# Antibody mutations at the surface of an Arcobacteraceae helix-turn-helix regulator

An aspartate in a loop just beyond a helix marks this site on a helix-turn-helix transcriptional regulator from Arcobacteraceae. Hydrophobic residues flank it, and a lysine from another helix lies nearby.

Target sequence: MKNTEFTKDEINEVYKTIGKNVKKIREEKGISQLQLAMAIGHKAVGVISNCELCLQNKHFNIEQLVKIADVLDVNIKDFFENI

Starting antibody Fv: VH: QVQLVQSGAEVKKPGSSVKVSCKASGYTVTSKFVHWVRQAPGQGLEWIGYILGKYGFLEYNQKFKDKATITADESTNTAYMELSSLRSEDTAVYYCARITKSSAYWGQGTLVTVSS VL: DIQMTQSPSTLSASVGDRVTITCSASSSVSYVHWYQQKPGKAPKLLIYTNSKLQSGVPARFSGSGSGTEFTLTISSLQPDDFATYYCHQVSKPPWTFGQGTKVEVK

Here is the predicted structure of the unmutated complex.
């Protein structure tokens, strides 16, 4: 049987979509990147800003998405919309 | 069971203030957004602002930022909205609500009447 | 601020009618909620995120639309459905409501 295969670019597009969804929902709530970063236990904006845009090969991991969903009071699956 | 129970109706004179309470049950009020919405007699709904007390997040509709002060108290599991310098046009039913992307839980409303 | 304009403001209908209420946004919005409100009561969520039916809401209610145009439809009006309906954009603060559509008995 063949296994499932994905290119790096296809996976990166999934991460970019997740980052866009986090940004969209955060902005709907009127919450800054720094506010969200601090709420999930960081002192600087970079953890949010880089992952929202997937800069420098960064992307949100599952633990971060769980914490962000709790802070923003949404279902974690909402970050996977349009995937 | 998520439930929001608000304080009773108030009759106030112009220039005074009022503090409306919103007691949550079934969850910790400071862990979730608490929104405030008003409805003047015969009018539609107007969003005032929210608090997310655990993280100290506050957002006000610019129209109300000098009128309303939103707070929350974890020890009593109660959110509050204070209206200052009351005028007759502040007469309305005021609701607290937990509004999410997929659900909405509303308090029963508090009628604030401002008359001389 | 994004303005939400509902049409019509008042609608006279009979039990069994198909009722359609529209909501127009002054600029593009991602999410619209639809509420039902009866006199003296808090609003009740019917439709969330444009088209998803809230638990416990009868299947005769449906929502559609995207961008700037959104629609609430009642496929066969029932006596319990005479009420005022509001659309609500939850995409950009301040979160604004439509002015309401009163559905009343003909």
């Amino acid at each position: 049987m063949k296994n499932t295969e994905f290119t790096k670019d296809e996976i990166n597009e999934v991460y970019k979509t997740i980052g866009k969804n986090v940004k969209k929902i955060r902005e709907e709530k009127g919450i800054s990147q720094l506010q969200l970063a601090m709420a999930i236990g960081h002192k600087a904006v970079g953890v949010i800003s880089n992952c929202e845009l997937c800069l420098q090969n960064k992307h949100f991991n599952i633990e971060q998405l769980v914490k962000i969903a709790d802070v923003l009071d949404v279902n974690i699956k909402d970050f996977f919309e349009n995937i | 069971q998520v439930q929001l129970v608000q304080s009773g109706a108030e009759v106030k004179k112009p220039g005074s203030s009022v503090k409306v309470s919103c007691k949550a049950s079934g969850y910790t009020v400071t862990s979730k957004f608490v929104h405030w919405v008003r409805q003047a007699p015969g009018q539609g709904l107007e969003w005032i602002g929210y608090i997310l007390g655990k993280y100290g997040f506050l957002e006000y509709n610019q129209k109300f930022k000098d009128k309303a002060t939103i707070t929350a108290d974890e020890s009593t599991n109660t959110a509050y909205m204070e209206l200052s310098s009351l005028r007759s046009e502040d007469t309305a039913v005021y609701y607290c609500a937990r509004i999410t992307k997929s659900s909405a839980y509303w308090g029963q409303g508090t009628l604030v009447t401002v008359s001389s | 601020d994004i303005q939400m304009t509902q049409s019509p403001s008042t609608l006279s209908a009979s039990v069994g009618d198909r009722v359609t209420i529209t909501c127009s946004a002054s600029s593009s919005v991602s999410y619209v909620h639809w509420y039902q409100q009866k006199p003296g009561k808090a609003p009740k969520l019917l439709i969330y995120t444009n088209s998803k039916l809230q638990s416990g809401v009868p299947a005769r209610f449906s929502g559609s639309g995207s961008g700037t145009e959104f629609t609430l439809t009642i496929s066969s009006l029932q006596p319990d459905d005479f009420a005022t309906y509001y659309c609500h954009q939850v995409s950009k603060p301040p979160w604004t409501f439509g002015q309401g559509t009163k559905v009343e008995v003909k």

All structures and outcomes here came from computational prediction, and none was measured in a laboratory. H: and L: denote the antibody's heavy and light chains, target residues have no prefix, and numbering is sequential along each chain. Each step was compared with the template, the best design up to that point.

In the starting model, H:K32 and H:R98 formed salt bridges with that aspartate, D73. H:F33, H:Y50 and L:W95 surrounded K29, while H:Y55 lay against A39 and V71, and H:F57 against I31 and Q35.

## 1. L:S91V

L:S91V left computed binding essentially unchanged. In CDR-L3, the serine had only grazed E28, and valine made similarly faint contact with E27 and E28. L:Y31 gained a hydrogen bond to E28 while H:K101 lost its packing against D78, changes that may have offset each other. The template was retained.

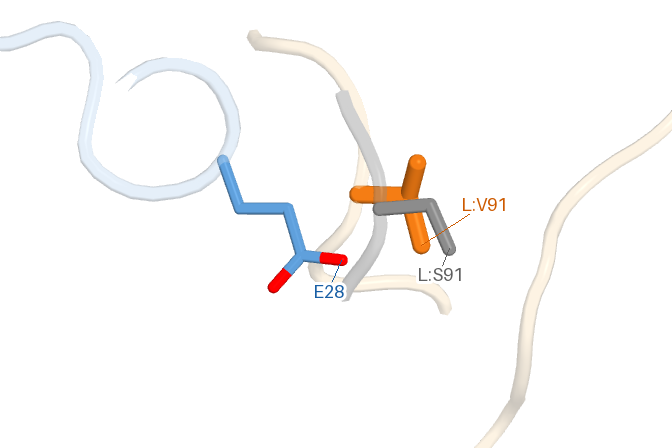
L:S91V near E28, with the old side chain in gray, the new one in orange and target residues in blue. Dashes in these pictures mark polar contacts in a single prediction; the description keeps to bonds found in a majority of the models.

## 2. H:R98K

H:R98K was predicted to destabilize the complex. The CDR-H3 arginine had formed a salt bridge with D73, and the lysine variant could not be placed reliably on the target. Lysine preserves the charge, so arginine's reach or its broad guanidinium group probably mattered. Arginine stayed.

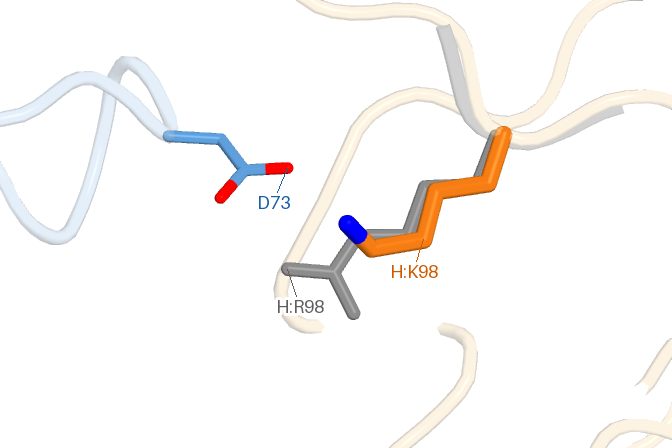
H:R98K beside D73, with the variant laid onto the earlier pose.

## 3. H:Y55L

With H:Y55L, the modelled interface deteriorated sharply. The CDR-H2 tyrosine had rested on A39 and V71, whereas leucine yielded no dependable binding arrangement and was discarded. Hydrophobicity alone apparently could not replace a broad ring over these small nonpolar residues.

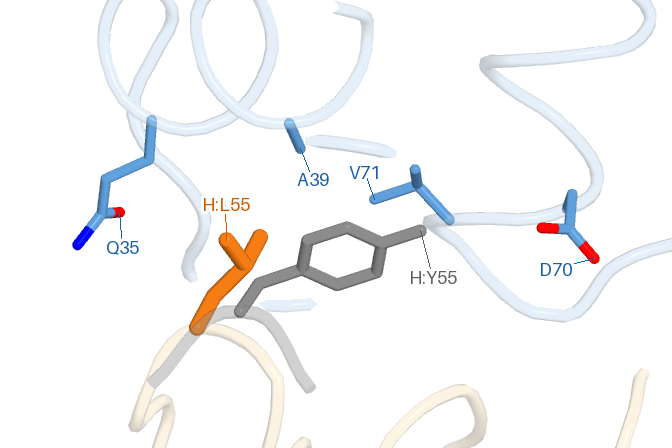
H:Y55L with Q35, A39, D70 and V71.

## 4. L:V90L

Computed binding went up with L:V90L. Both valine and leucine made only marginal contact with E28 from CDR-L3. Elsewhere, H:K101 stopped packing against D78 and L:S30 lost its hydrogen bond to K24, so the contacts did not explain the gain. The variant became the template.

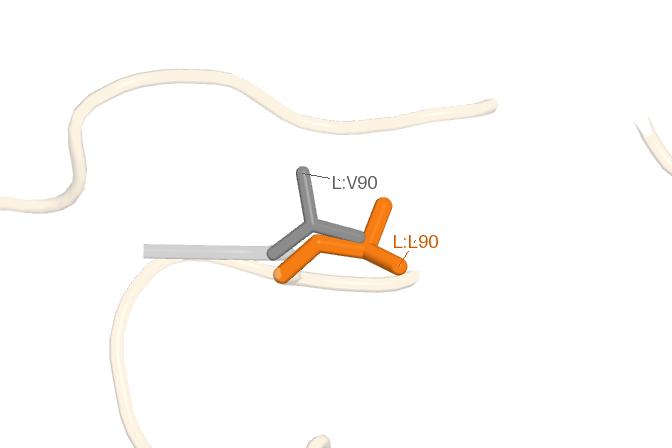
L:V90L, with no target residue close enough to be drawn.

## 5. H:Y50N

H:Y50N was predicted to destabilize the complex severely. The CDR-H2 tyrosine had hydrogen-bonded to the backbone of K29, and with asparagine the antibody's placement became uncertain. Asparagine can also form hydrogen bonds, but it is much shorter and probably could not fill the ring's space. Tyrosine was kept.

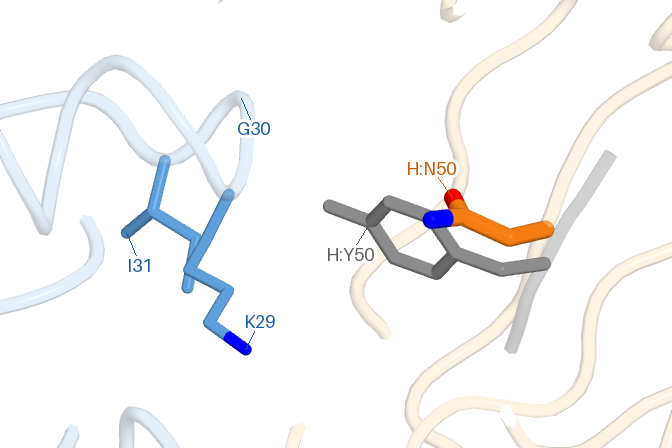
H:Y50N next to K29, G30 and I31.

## 6. H:F57Y

Computed binding fell steeply with H:F57Y. The CDR-H2 phenylalanine had packed against I31, Q35 and A39, but the tyrosine variant had no trustworthy pose and was dropped. The only chemical addition was a hydroxyl, which suggested that this largely nonpolar patch accommodated a polar ring tip poorly.

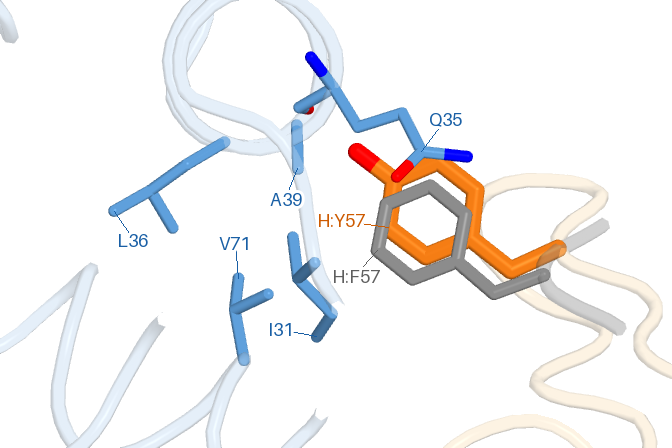
H:F57Y with I31, Q35, L36, A39 and V71.

## 7. H:Y50R

The modelled interface deteriorated greatly under H:Y50R, leaving the template in place. No reliable arrangement replaced the one in which tyrosine bonded to the K29 backbone. Arginine offered the length that asparagine lacked, but would bring positive charge near a lysine. Both results were consistent with a need for the ring's shape.

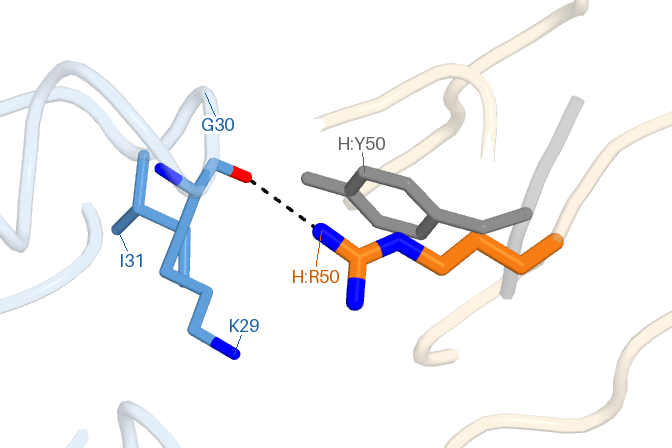
H:Y50R next to K29, G30 and I31.

## 8. H:Y55K

H:Y55K sent computed binding far down and was not adopted. Tyrosine had covered A39 and V71, whereas the lysine variant's position on the target was unresolved. A flexible, charged chain was probably a poor cover for this patch, even with the acidic D70 nearby.

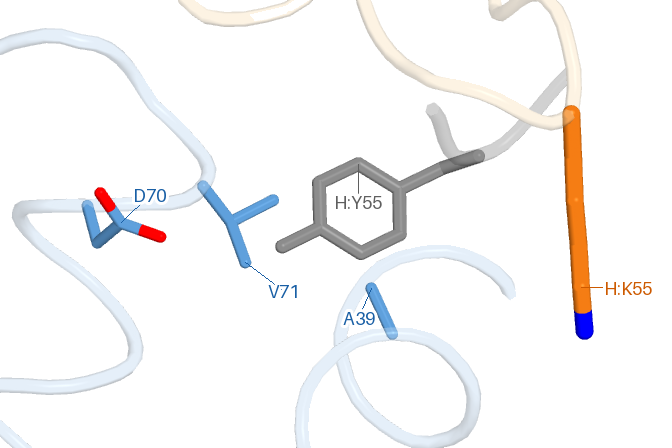
H:Y55K near A39, D70 and V71, with the variant laid onto the earlier pose.

## 9. H:Y55R

H:Y55R was predicted to destabilize the complex strongly. Despite its flat guanidinium group, arginine gave no credible pose in place of the tyrosine packing on A39 and V71. Together, the leucine, lysine and arginine results pointed to a preference for an aromatic ring, and H:Y55 remained.

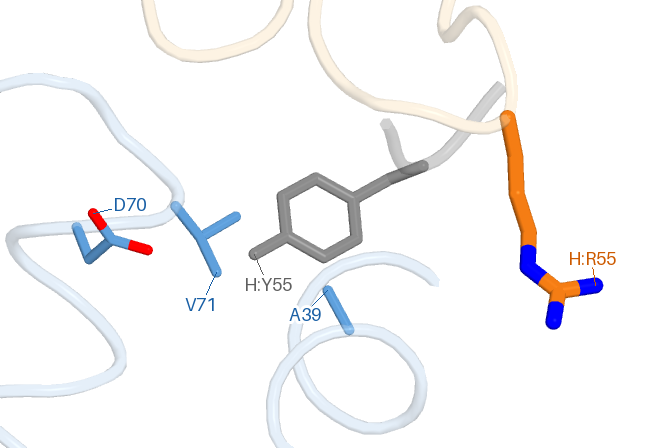
H:Y55R near A39, D70 and V71, with the variant laid onto the earlier pose.

## 10. H:F33R

The modelled interface improved greatly with H:F33R. The CDR-H1 phenylalanine had packed against K29, I31, L72 and D73. Arginine instead hydrogen-bonded to the backbone of V71, and the antibody shifted on the target. H:F57 gained packing against V71, while H:K101 packed on D73 and formed a backbone hydrogen bond with it. H:K32 lost its packing and salt bridge with D73, and H:Y50 lost its bond to K29.

V71 lies near the end of a helix, where backbone carbonyls are often free to accept a donor such as arginine. The gain plausibly came from this anchor together with the rearrangement around it. This variant became the template.

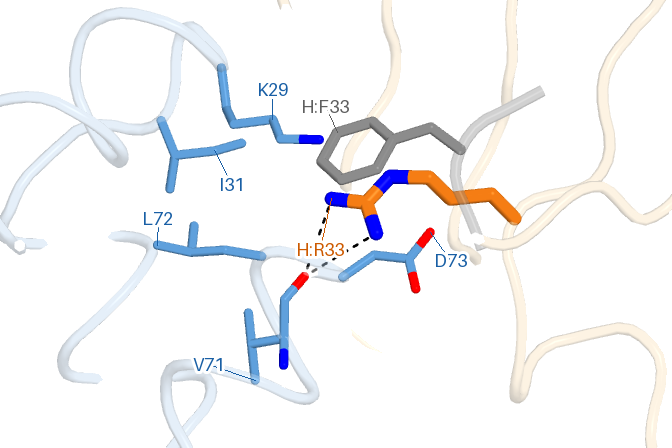
H:F33R with K29, I31, V71, L72 and D73.

## 11. L:W95Y

L:W95Y was predicted to stabilize the complex. In CDR-L3, tryptophan now only brushed K29, and tyrosine did the same. The smaller ring may have suited the shifted pose, but the contacts offered no clear explanation. The mutation was carried forward.

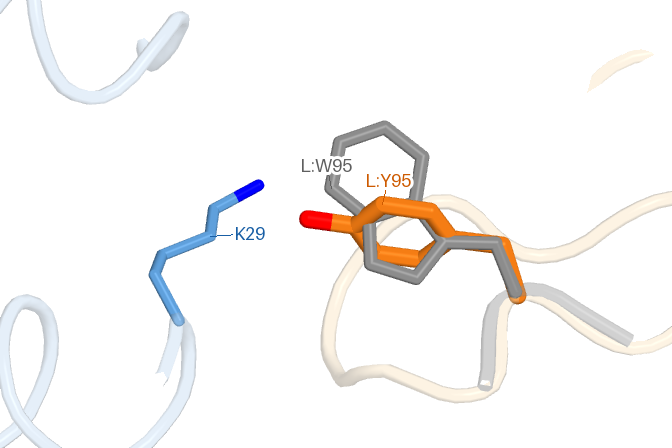
L:W95Y beside K29.

## 12. L:S91V

On the current template, L:S91V drove computed binding sharply down. Serine and valine both made slight contact with E28 and K29, and the notable change was at L:Y31 in CDR-L1. That tyrosine lost its packing on V74 and its hydrogen bonds to D78 and the N75 backbone, bonding to the D73 backbone instead.

The branched valine may have disturbed this neighboring loop. In step 1, where the mutation was neutral, L:Y31 had sat against E28 and had none of those contacts to lose. Serine was kept.

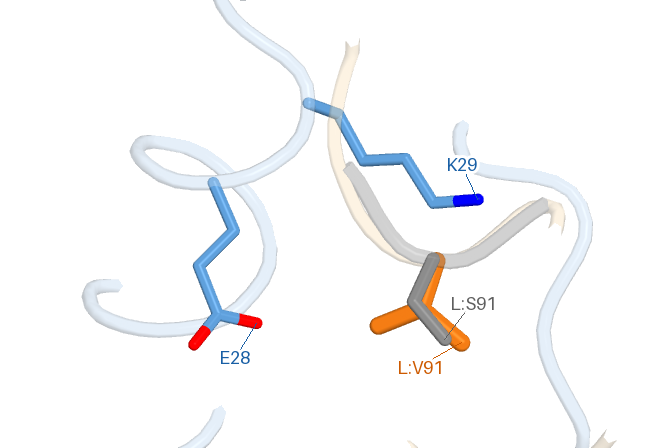
L:S91V near E28 and K29.

## 13. H:K32R

H:K32R made no appreciable difference to the modelled interface. The CDR-H1 lysine had scarcely reached D70, and arginine formed a salt bridge with it. Such a bridge may add little at the edge of an interface, where water competes for both charges. The template did not change.

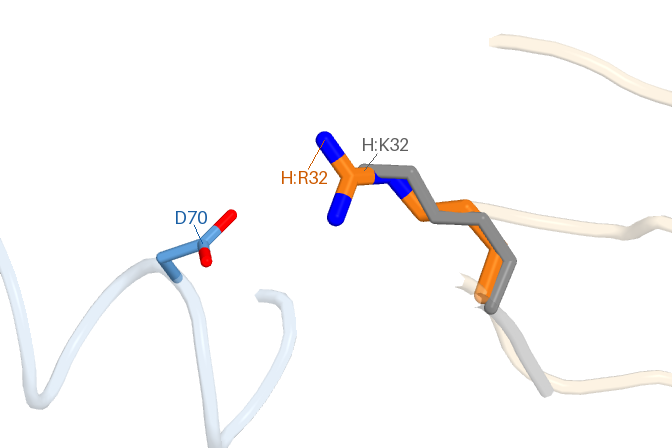
H:K32R beside D70.

## 14. H:R33Y

H:R33Y was predicted to destabilize the complex substantially. Tyrosine gave up arginine's bond to the V71 backbone, packed against K29, L72 and D73, and formed a backbone hydrogen bond with D73. The pose shifted, restoring the contacts of H:K32 with D73 and of H:Y50 with K29. H:K101 lost its hydrogen bond to D73 and its packing on D73 and V74.

These contacts resembled those seen with phenylalanine, suggesting that either ring favored the earlier, less favorable arrangement. Arginine was retained.

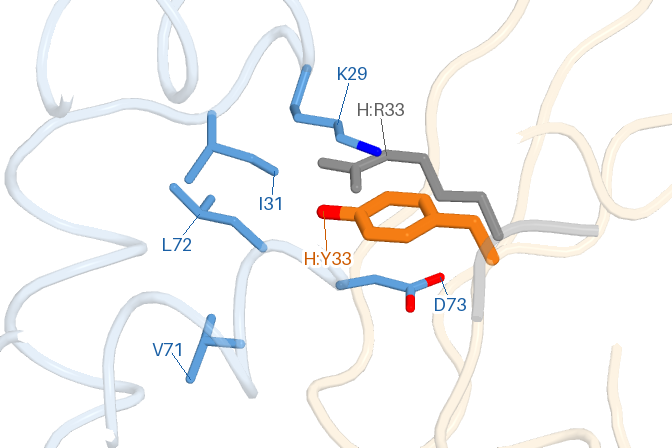
H:R33Y with K29, I31, V71, L72 and D73, with the old binder laid onto the new pose.

## 15. H:F57Y

With H:F57Y, the modelled interface deteriorated markedly, as in step 6. Phenylalanine had packed against I31, Q35 and V71. Tyrosine kept I31 and Q35 and hydrogen-bonded to the G30 backbone, but no longer packed on V71. Its neighbor H:Y55 left A39 and V71 for M38. The added hydrogen bond apparently did not make up for the lost nonpolar packing, and the mutation was not kept.

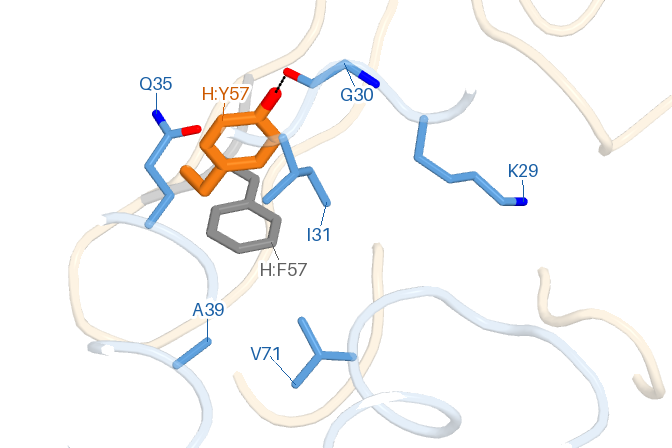
H:F57Y with K29, G30, I31, Q35, A39 and V71.

## What the predictions favored

The best design was the template from step 11, carrying L:V90L + H:F33R + L:W95Y. Its computed binding was far above that of the starting antibody, and its interface was predicted with confidence.

Best design: VH: QVQLVQSGAEVKKPGSSVKVSCKASGYTVTSKRVHWVRQAPGQGLEWIGYILGKYGFLEYNQKFKDKATITADESTNTAYMELSSLRSEDTAVYYCARITKSSAYWGQGTLVTVSS VL: DIQMTQSPSTLSASVGDRVTITCSASSSVSYVHWYQQKPGKAPKLLIYTNSKLQSGVPARFSGSGSGTEFTLTISSLQPDDFATYYCHQLSKPPYTFGQGTKVEVK

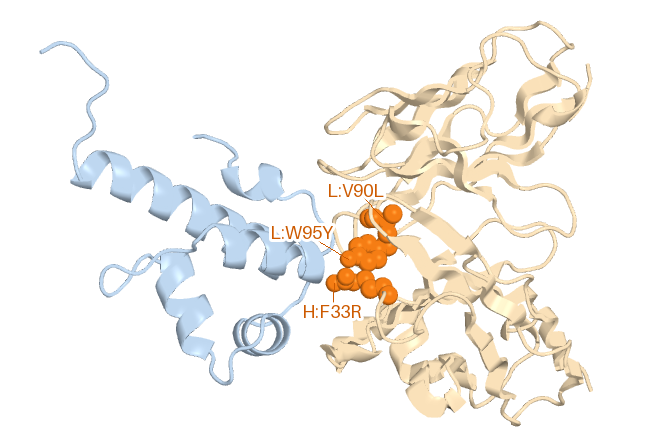
The whole final complex, with the target in pale blue, the binder in pale orange and side chains that differ from the start as orange spheres.

The predictions favored aromatic cover over I31, Q35, A39 and V71, supplied by tyrosine at H:55 and phenylalanine at H:57. At H:33 they favored arginine, a long donor that reached the V71 backbone. H:K101 and L:Y31, neither of which was mutated, held the stretch from D73 to D78 through packing and hydrogen bonds. L:K92 and L:P93 packed against E28 and K29, respectively, and L:L90 formed a backbone hydrogen bond with K29. Leucine at L:90 and tyrosine at L:95 were preferred, although their contacts did not show why.

The models disfavored leucine or basic side chains at H:55, a ring hydroxyl at H:57, phenylalanine or tyrosine at H:33, and valine at L:91 once L:Y31 had engaged V74, N75 and D78. Tyrosine at H:50 and arginine at H:98 also appeared worth preserving, though both were tested only before the pose shifted. Overall, this target was predicted to favor intact ring packing on its nonpolar patch and hydrogen bonds to the backbone around V71 to N75, with little to gain from an extra salt bridge to D70.